# Fitting an antibody to the HopJ effector

The surface this antibody covers on HopJ, a bacterial type III effector protein, is mostly helical. It takes in the N-terminal helix, a polar stretch near the middle of the sequence, and later helices and loops that mix nonpolar and charged side chains.

Target sequence: MTQELLKQLQSGTAKFADVIAFIDARYHHTPTAFSNGQQHNAATENQGSAKVFSFAQLNNLDRSQTLSLFAEHYAAVLATPEATDHQNIRQFMQHGWDGIRIKFEGSALTAK

Starting antibody Fv: VH: QITLKESGPTLVKPTQTLTLTCTFSGFSLSTGVLGVSWIRQPPGKALEWLASISLKTPNDNNPSLKSRLTVTKDTSKNQVVLTMTNMDPVDTATYYCARQHPPTPFIIIFDIWGQGTLVTVSS VL: DIQMTQSPSSLSTSVGDRVTITCRASQDILNNLAWYQQKPGKAPKLLIYAADKLQSGVASRFSGSGSGTDFTFTISSLQPEDVATYFCQQSWSDSMTFGQGTKLEIK

Predicted complex (target, then binder):
């Protein structure tokens, strides 16, 4: 379940693709536009991030727990504090849930 | 050798603002993954995390004290400053600064601590 | 907040004895648990992180185990210099918390 996924992420045996596969196996995704701090995402952009944030919201994950779902990409962001890639991760590190506008109240993910 | 040292007043009156400085050496906040945290311990009681600061992560404050705490840094002086407003006798504690070190993205530890400074709040 | 409850609150044993201290989290924290030693009048010292990993420079008689909600700290053979209070700490939540401590003394 969700705890098993988190254990695999912490041990390094799961990657971001495994997180997305876990979500896709359990939810129908509707492409959704969203804002995350200063990062503005169209419905055609960054939908992996949309899935992660919606899944984390449905599971009441806090900021750090949600960031862990980005797996190796979160680790890469931590290793490169001066870089500007992965803006959805960097913005969420800075602003947390308060920076998410146009919330994913289950509309981006619906249970199968 | 990595060291941290707390400095500031040891006696504060109720309602006053406490300002404590952590001066550290042997590491830099410019590396991005390292941080400095403030942790206090009332006499005979458990440790309580107050706040953390690092280069690129937001300043995290203990939610129960959020409105009273400000943490700032001066990287050129290797200093971190804690400001805590509206002090009360229940805030009497030993105040520590510690190096925050995340050995993995999921785990935060305090691997090097200052010696601590006792702050007494009384009239 | 995640509450960390240690048991026992105090313990008195003999040099050479095996010491066991437990820490229970109010919710699943995976392996996000650390153990600290604090001698009277001194700052805490990190001993164990990630539930079972020994910090560099720490004696091998110290060990940790557990995951989820139940964790154990062990001293395999108590030494006189191990008289201290021992604390667990979780970092699963953004609001990090410590156990209330276990005071270890020698008979």

All structures and binding outcomes here are computed rather than measured, so they may be mistaken. Antibody residues are marked VH or VL and numbered sequentially along each chain. Each candidate is built on the running best, and its replacements carry forward only if it takes over that role.

## VL Asn31Thr

What happens when threonine replaces VL Asn31 in CDR-L1? The candidate is expected to be a stronger binder and becomes the running best. Asparagine hydrogen-bonds to target Gln10, whereas the shorter, branched threonine only grazes it in this model. The contacts do not explain the gain.

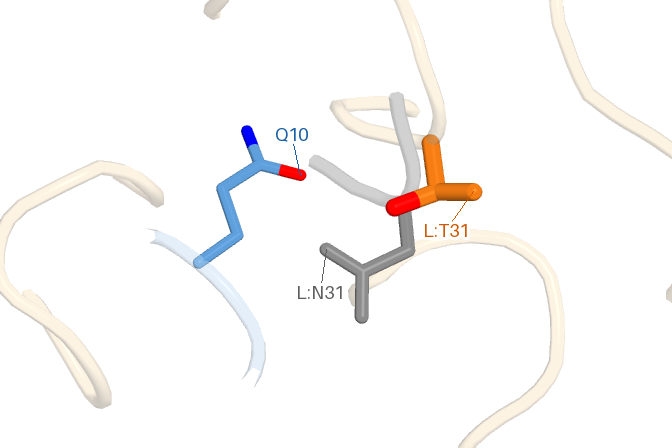
VL Asn31Thr beside target Gln10, with the old side chain in gray, the new one in orange and the target residue in blue. These views use one predicted model apiece and draw its polar contacts as dashes; the discussion ignores those that don't recur across predictions.

## VH Phe106Tyr with VL Asn32Met, Trp92Pro and Ser93Gly

How do these replacements across three loops fare? A much weaker binder is expected. Beforehand, VH Phe106 rests on target Leu9, Gln10 and Ser68, VL Asn32 hydrogen-bonds to target Gln10, and VL Trp92 covers target Leu6 and Gln65, with VL Ser93 at the margin. Afterward, the antibody cannot be placed reliably. Losing a large ring and altering CDR-L3's backbone preferences could both contribute.

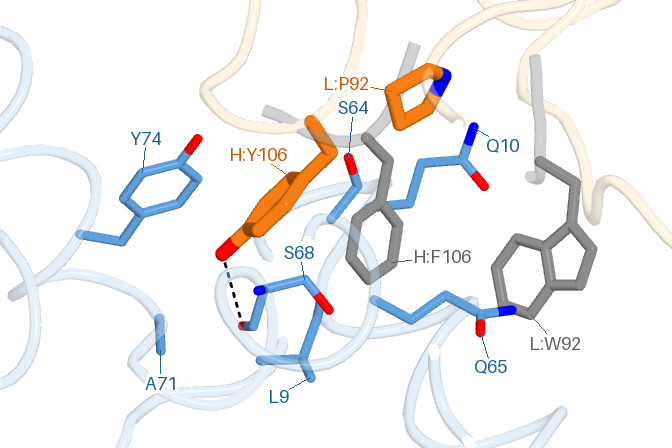
VH Phe106Tyr and VL Trp92Pro among target residues including Leu9, Gln10, Gln65 and Ser68.

## VH Ser30Leu and Pro105Met

Do larger nonpolar side chains suit VH positions 30 and 105? This pair is expected to give a weaker binder. VH Leu30 loses serine's faint touch on target Pro81, while VH Met105 extends proline's contact with target Tyr74 to Ala71 and Ala75. That wider reach does not explain the decline, and neither replacement is tested alone.

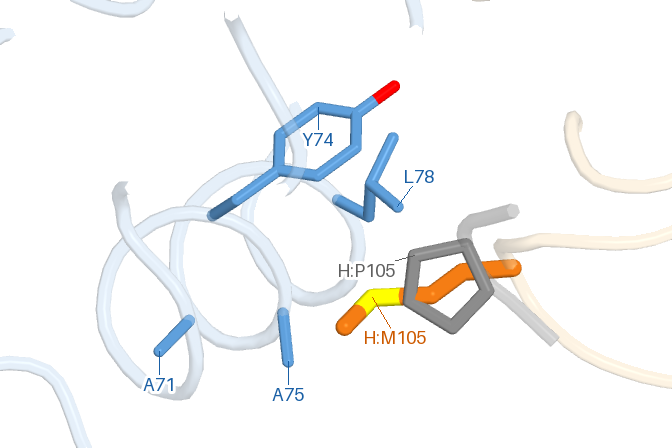
VH Pro105Met with target Ala71, Tyr74, Ala75 and Leu78.

## VL Asp94Thr

What if neutral threonine replaces VL Asp94 in CDR-L3? The result is expected to be a weaker binder. Although aspartate sits near the like-charged target Asp62, it hydrogen-bonds to the backbone of target Arg63 and Ser64. Threonine bonds to target Asp62 and Ser64 but lacks that grip on the backbone, and VL Leu30 leaves target Lys7. The carboxylate's bonds seem to outweigh its repulsion.

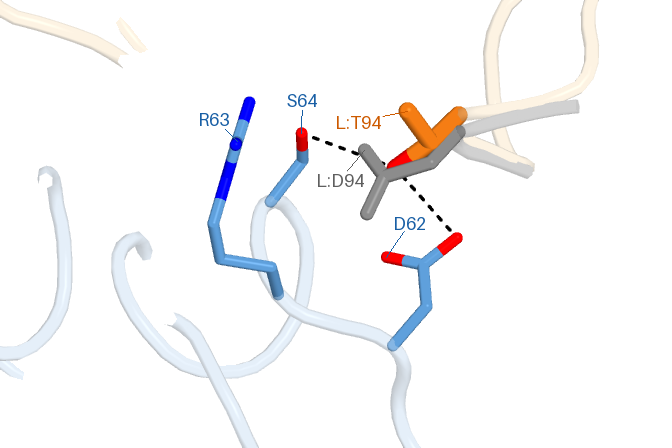
VL Asp94Thr beside target Asp62, Arg63 and Ser64.

## VH Lys56Phe and Ile108Arg

What comes of a ring at VH position 56 and a charge at 108? This candidate is expected to be a stronger binder, and both replacements join the running best. In CDR-H2, lysine only brushes target Gln94, while phenylalanine settles against Leu78, Pro81 and Met93, a nonpolar target patch suited to a ring. VH Arg108 hydrogen-bonds to target Ser64, where isoleucine has no lasting contact. Either gain may offset VL Leu30 slipping off target Gln10.

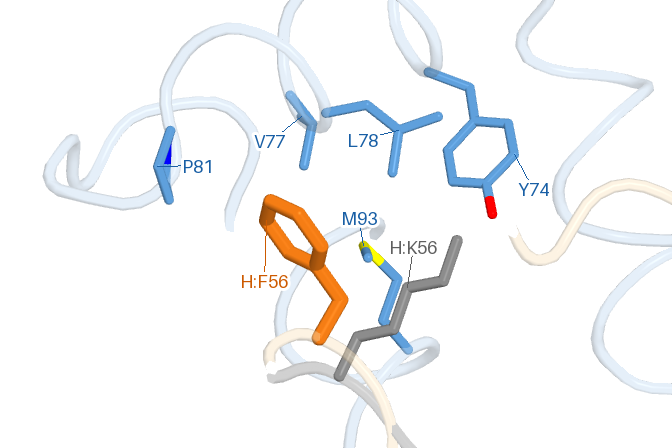
VH Lys56Phe with target Tyr74, Val77, Leu78, Pro81 and Met93.

## VH Leu55Phe

Does a neighboring ring, replacing VH Leu55, make a difference? Predicted binding is essentially unchanged, so the running best stays. Phenylalanine lies against target Pro81, which leucine only skims, and other VH residues pick up target Ala75, Val77 and the Met93 backbone. These extra contacts bring no evident benefit.

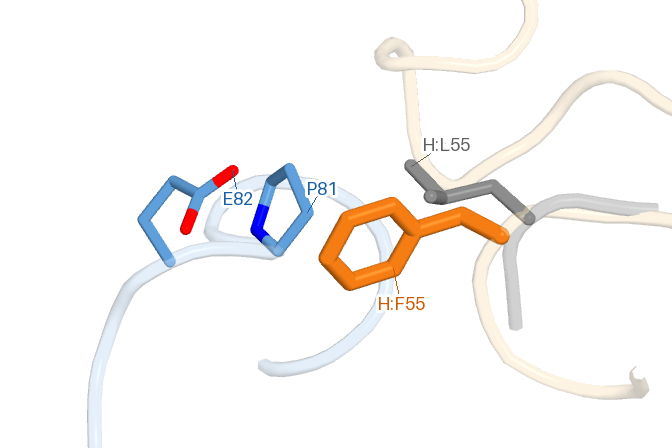
VH Leu55Phe near target Pro81 and Glu82.

## VH Phe56Trp and Asp60Asn with VL Leu30Ile and Ser93Arg

How does the interface take these replacements in both chains? The candidate is expected to be a far weaker binder. VH Trp56 covers the same patch as phenylalanine, but VH Asn60 loses aspartate's salt bridge to target Arg63. VL Ile30 trades target Leu6 for Lys7. VL Arg93 goes beyond serine's light touch to hydrogen-bond with target Gln65 and the target Asn60 backbone, while VL Asn32 releases target Gln10. The lost polar pairings are plausible causes, though none is isolated.

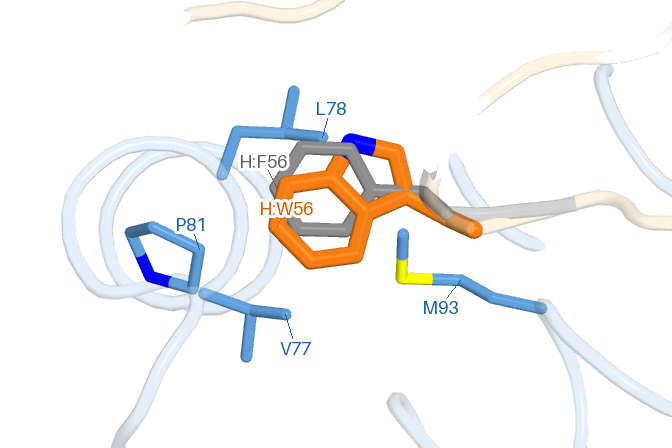
VH Phe56Trp with target Val77, Leu78, Pro81 and Met93.

## VH Phe56Trp, Pro58Gly, Phe106Ile and Arg108Ala

And if that tryptophan comes with smaller residues at VH positions 58, 106 and 108? A much weaker binder is again expected. Contact thins at each site: VH Trp56 loses target Leu78, VH Gly58 leaves target Arg63 and scarcely reaches Gln94, VH Ile106 loses target Leu9, and VH Ala108 drops the bond to target Ser64. The cost may be cumulative.

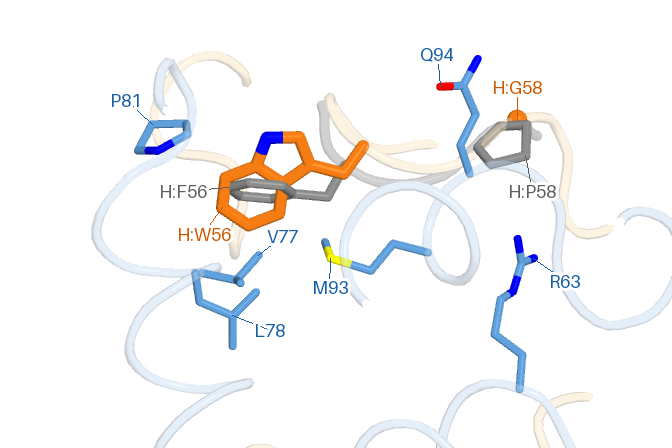
VH Phe56Trp and Pro58Gly among target residues including Arg63, Leu78, Met93 and Gln94.

## VL Thr31Asn

What does restoring asparagine at VL position 31 do? It is expected to make a weaker binder, consistent with the first candidate. Here both side chains hydrogen-bond to target Gln10, so that bond cannot explain the preference. Threonine's branching might help shape the loop.

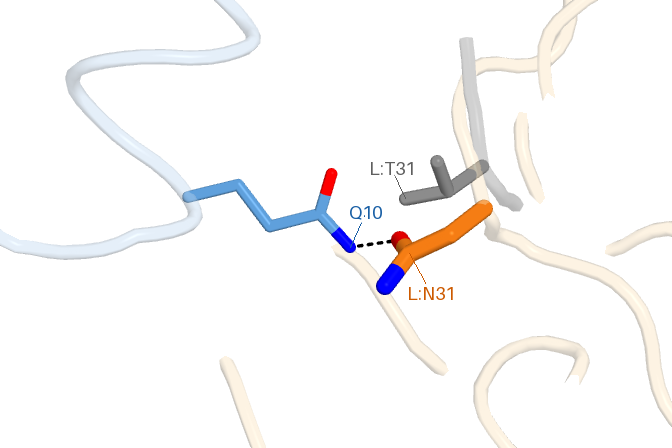
VL Thr31Asn beside target Gln10.

## VL Ser93Ile

Can isoleucine stand in for VL Ser93? This single replacement is expected to yield a far weaker binder. Both residues make only glancing contact with target Asp62 and Gln65, but neighboring VL Asp94 loses its bond to the target Ser64 backbone. A bulky side chain may disturb how CDR-L3 presents that aspartate.

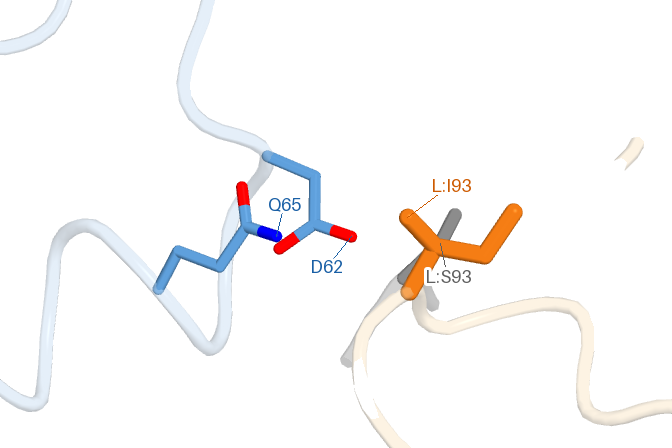
VL Ser93Ile near target Asp62 and Gln65.

## VH Asp60Thr with VL Asp28Ser, Thr31Val and Asn32Phe

What follows from removing two charges and making CDR-L1 greasier? The prediction is a much weaker binder. VH Thr60 loses the salt bridge to target Arg63, and VL Ser28 loses the hydrogen bond to target Gln3. VL Val31 and Phe32 lean on target Lys7 and Gln10 respectively, giving up their predecessors' hydrogen bonds to Gln10. VL Asp94 also lets go of the target backbone. Nonpolar contact appears a poor substitute here.

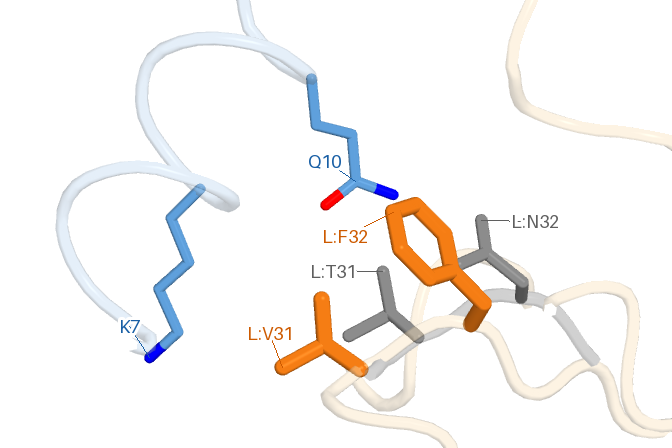
VL Thr31Val and Asn32Phe with target Lys7 and Gln10.

## VH Thr31Asp, Leu55Phe, Pro102Leu and Pro105Leu

How do two CDR-H3 leucines fare alongside VH Asp31 and Phe55? The combination is expected to be a stronger binder and becomes the running best. VH Leu102 reaches target Leu78, where proline has no stable contact. VH Leu105 meets target Tyr74 and Ala75, whereas proline here sits against polar Ser64 and Gln65. VH Phe55 turns a light touch on target Pro81 into packing against Pro81 and Glu82, and VH position 31 stays unengaged.

Elsewhere, gains include a bond from VH Thr57 to the target Met93 backbone, and losses include VH Val33's contact with target Leu78. Better nonpolar coverage by the leucines is a reasonable inference, since VH Leu55Phe alone is neutral, but the credit belongs to the set.

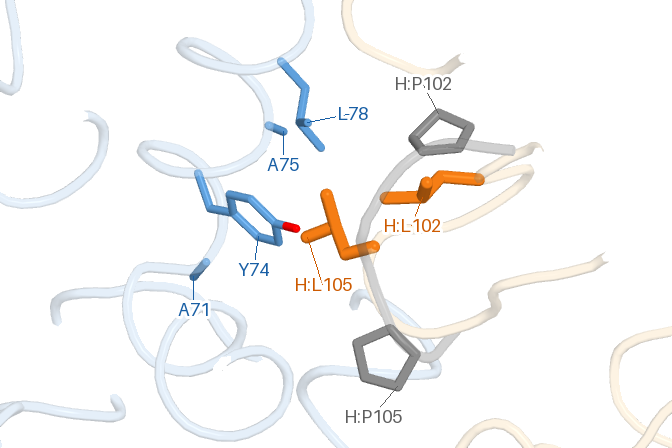
VH Pro105Leu and Pro102Leu with target Ala71, Tyr74, Ala75 and Leu78, the old binder overlaid on the new pose.

## VH Phe55Leu, Pro58Leu and Asn59Asp with VL Trp92Leu

What about three leucines and an aspartate across CDR-H2 and CDR-L3? A weaker binder is expected. VH Leu55 keeps target Pro81 but loses Glu82. VH positions 58 and 59 keep their contacts, though VH Thr57 loses its backbone partner. VL Leu92 gives up tryptophan's hold on target Leu6 and Gln65, suggesting that the large ring matters, although its effect is not isolated.

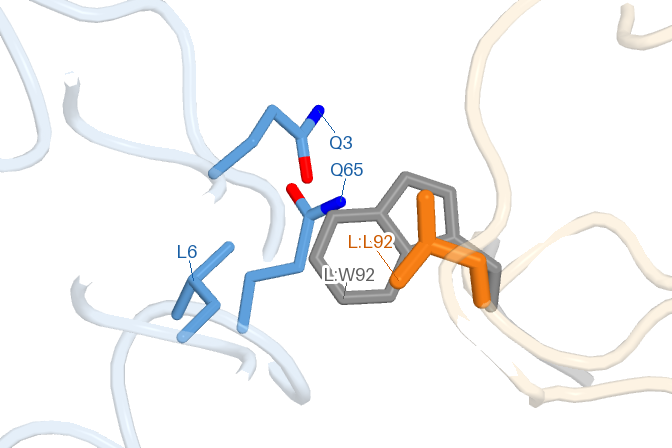
VL Trp92Leu with target Gln3, Leu6 and Gln65.

## VH Phe106Ile with VL Asp94Arg

Where does isoleucine at VH position 106 lead when paired with a charge reversal at VL position 94? The candidate is expected to be a far weaker binder. VH Ile106 keeps target Gln10 but trades Leu9 and Ser68 for Gln65. VL Arg94 might seem a match for target Asp62, yet it finds no lasting partner, and aspartate's hydrogen bonds vanish. New VH contacts elsewhere apparently fail to compensate.

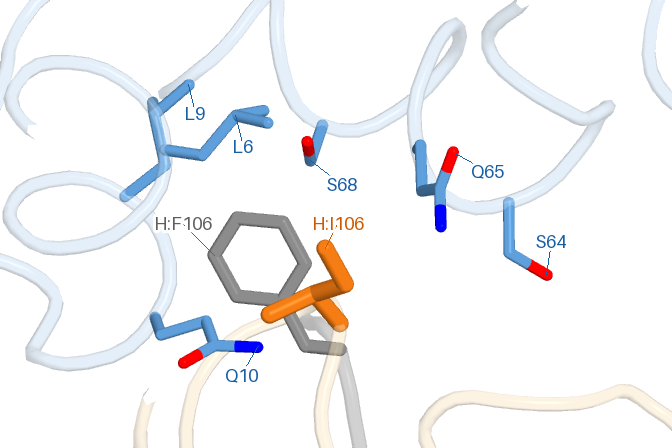
VH Phe106Ile among target residues including Leu9, Gln10, Gln65 and Ser68.

## What HopJ wants from a binder

The overall best carries VL Asn31Thr with VH Thr31Asp, Leu55Phe, Lys56Phe, Pro102Leu, Pro105Leu and Ile108Arg. It is expected to be a much stronger binder than the start, and its interface is modelled with confidence.

Final sequence: VH: QITLKESGPTLVKPTQTLTLTCTFSGFSLSDGVLGVSWIRQPPGKALEWLASISFFTPNDNNPSLKSRLTVTKDTSKNQVVLTMTNMDPVDTATYYCARQHLPTLFIRIFDIWGQGTLVTVSS VL: DIQMTQSPSSLSTSVGDRVTITCRASQDILTNLAWYQQKPGKAPKLLIYAADKLQSGVASRFSGSGSGTDFTFTISSLQPEDVATYFCQQSWSDSMTFGQGTKLEIK

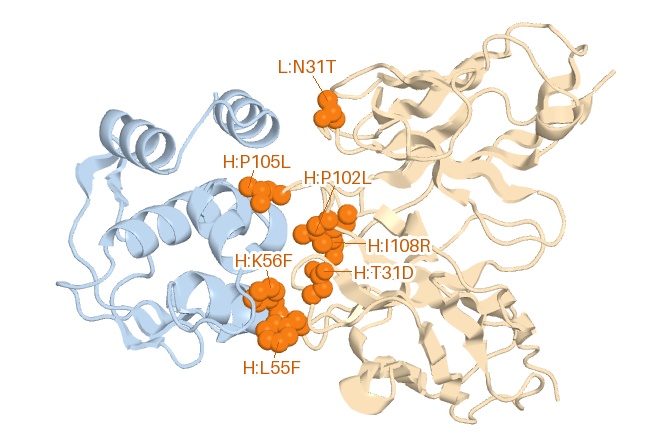
The final complex, with the target in pale blue, the binder in pale orange and side chains that differ from the start as orange spheres.

The predictions favor nonpolar side chains over target Tyr74, Ala75, Val77, Leu78, Pro81 and Met93, supplied here by VH Phe55, Phe56, Leu102 and Leu105. Against the target's first helix, they favor keeping the aromatic VH Phe106 and VL Trp92, with VL Leu30 alongside and polar VL Thr31 and Asn32 hydrogen-bonding to target Gln10. At target Asp62 to Ser64, they favor the carboxylate of VL Asp94 beside a small VL Ser93.

They argue against shrinking the rings at VH position 106 and VL position 92, crowding or replacing VL Asp94, and trading Gln10's polar partners for greasy ones. Removing the charge of VH Asp60 also looks risky, though that evidence, like much of the rest, comes from grouped replacements.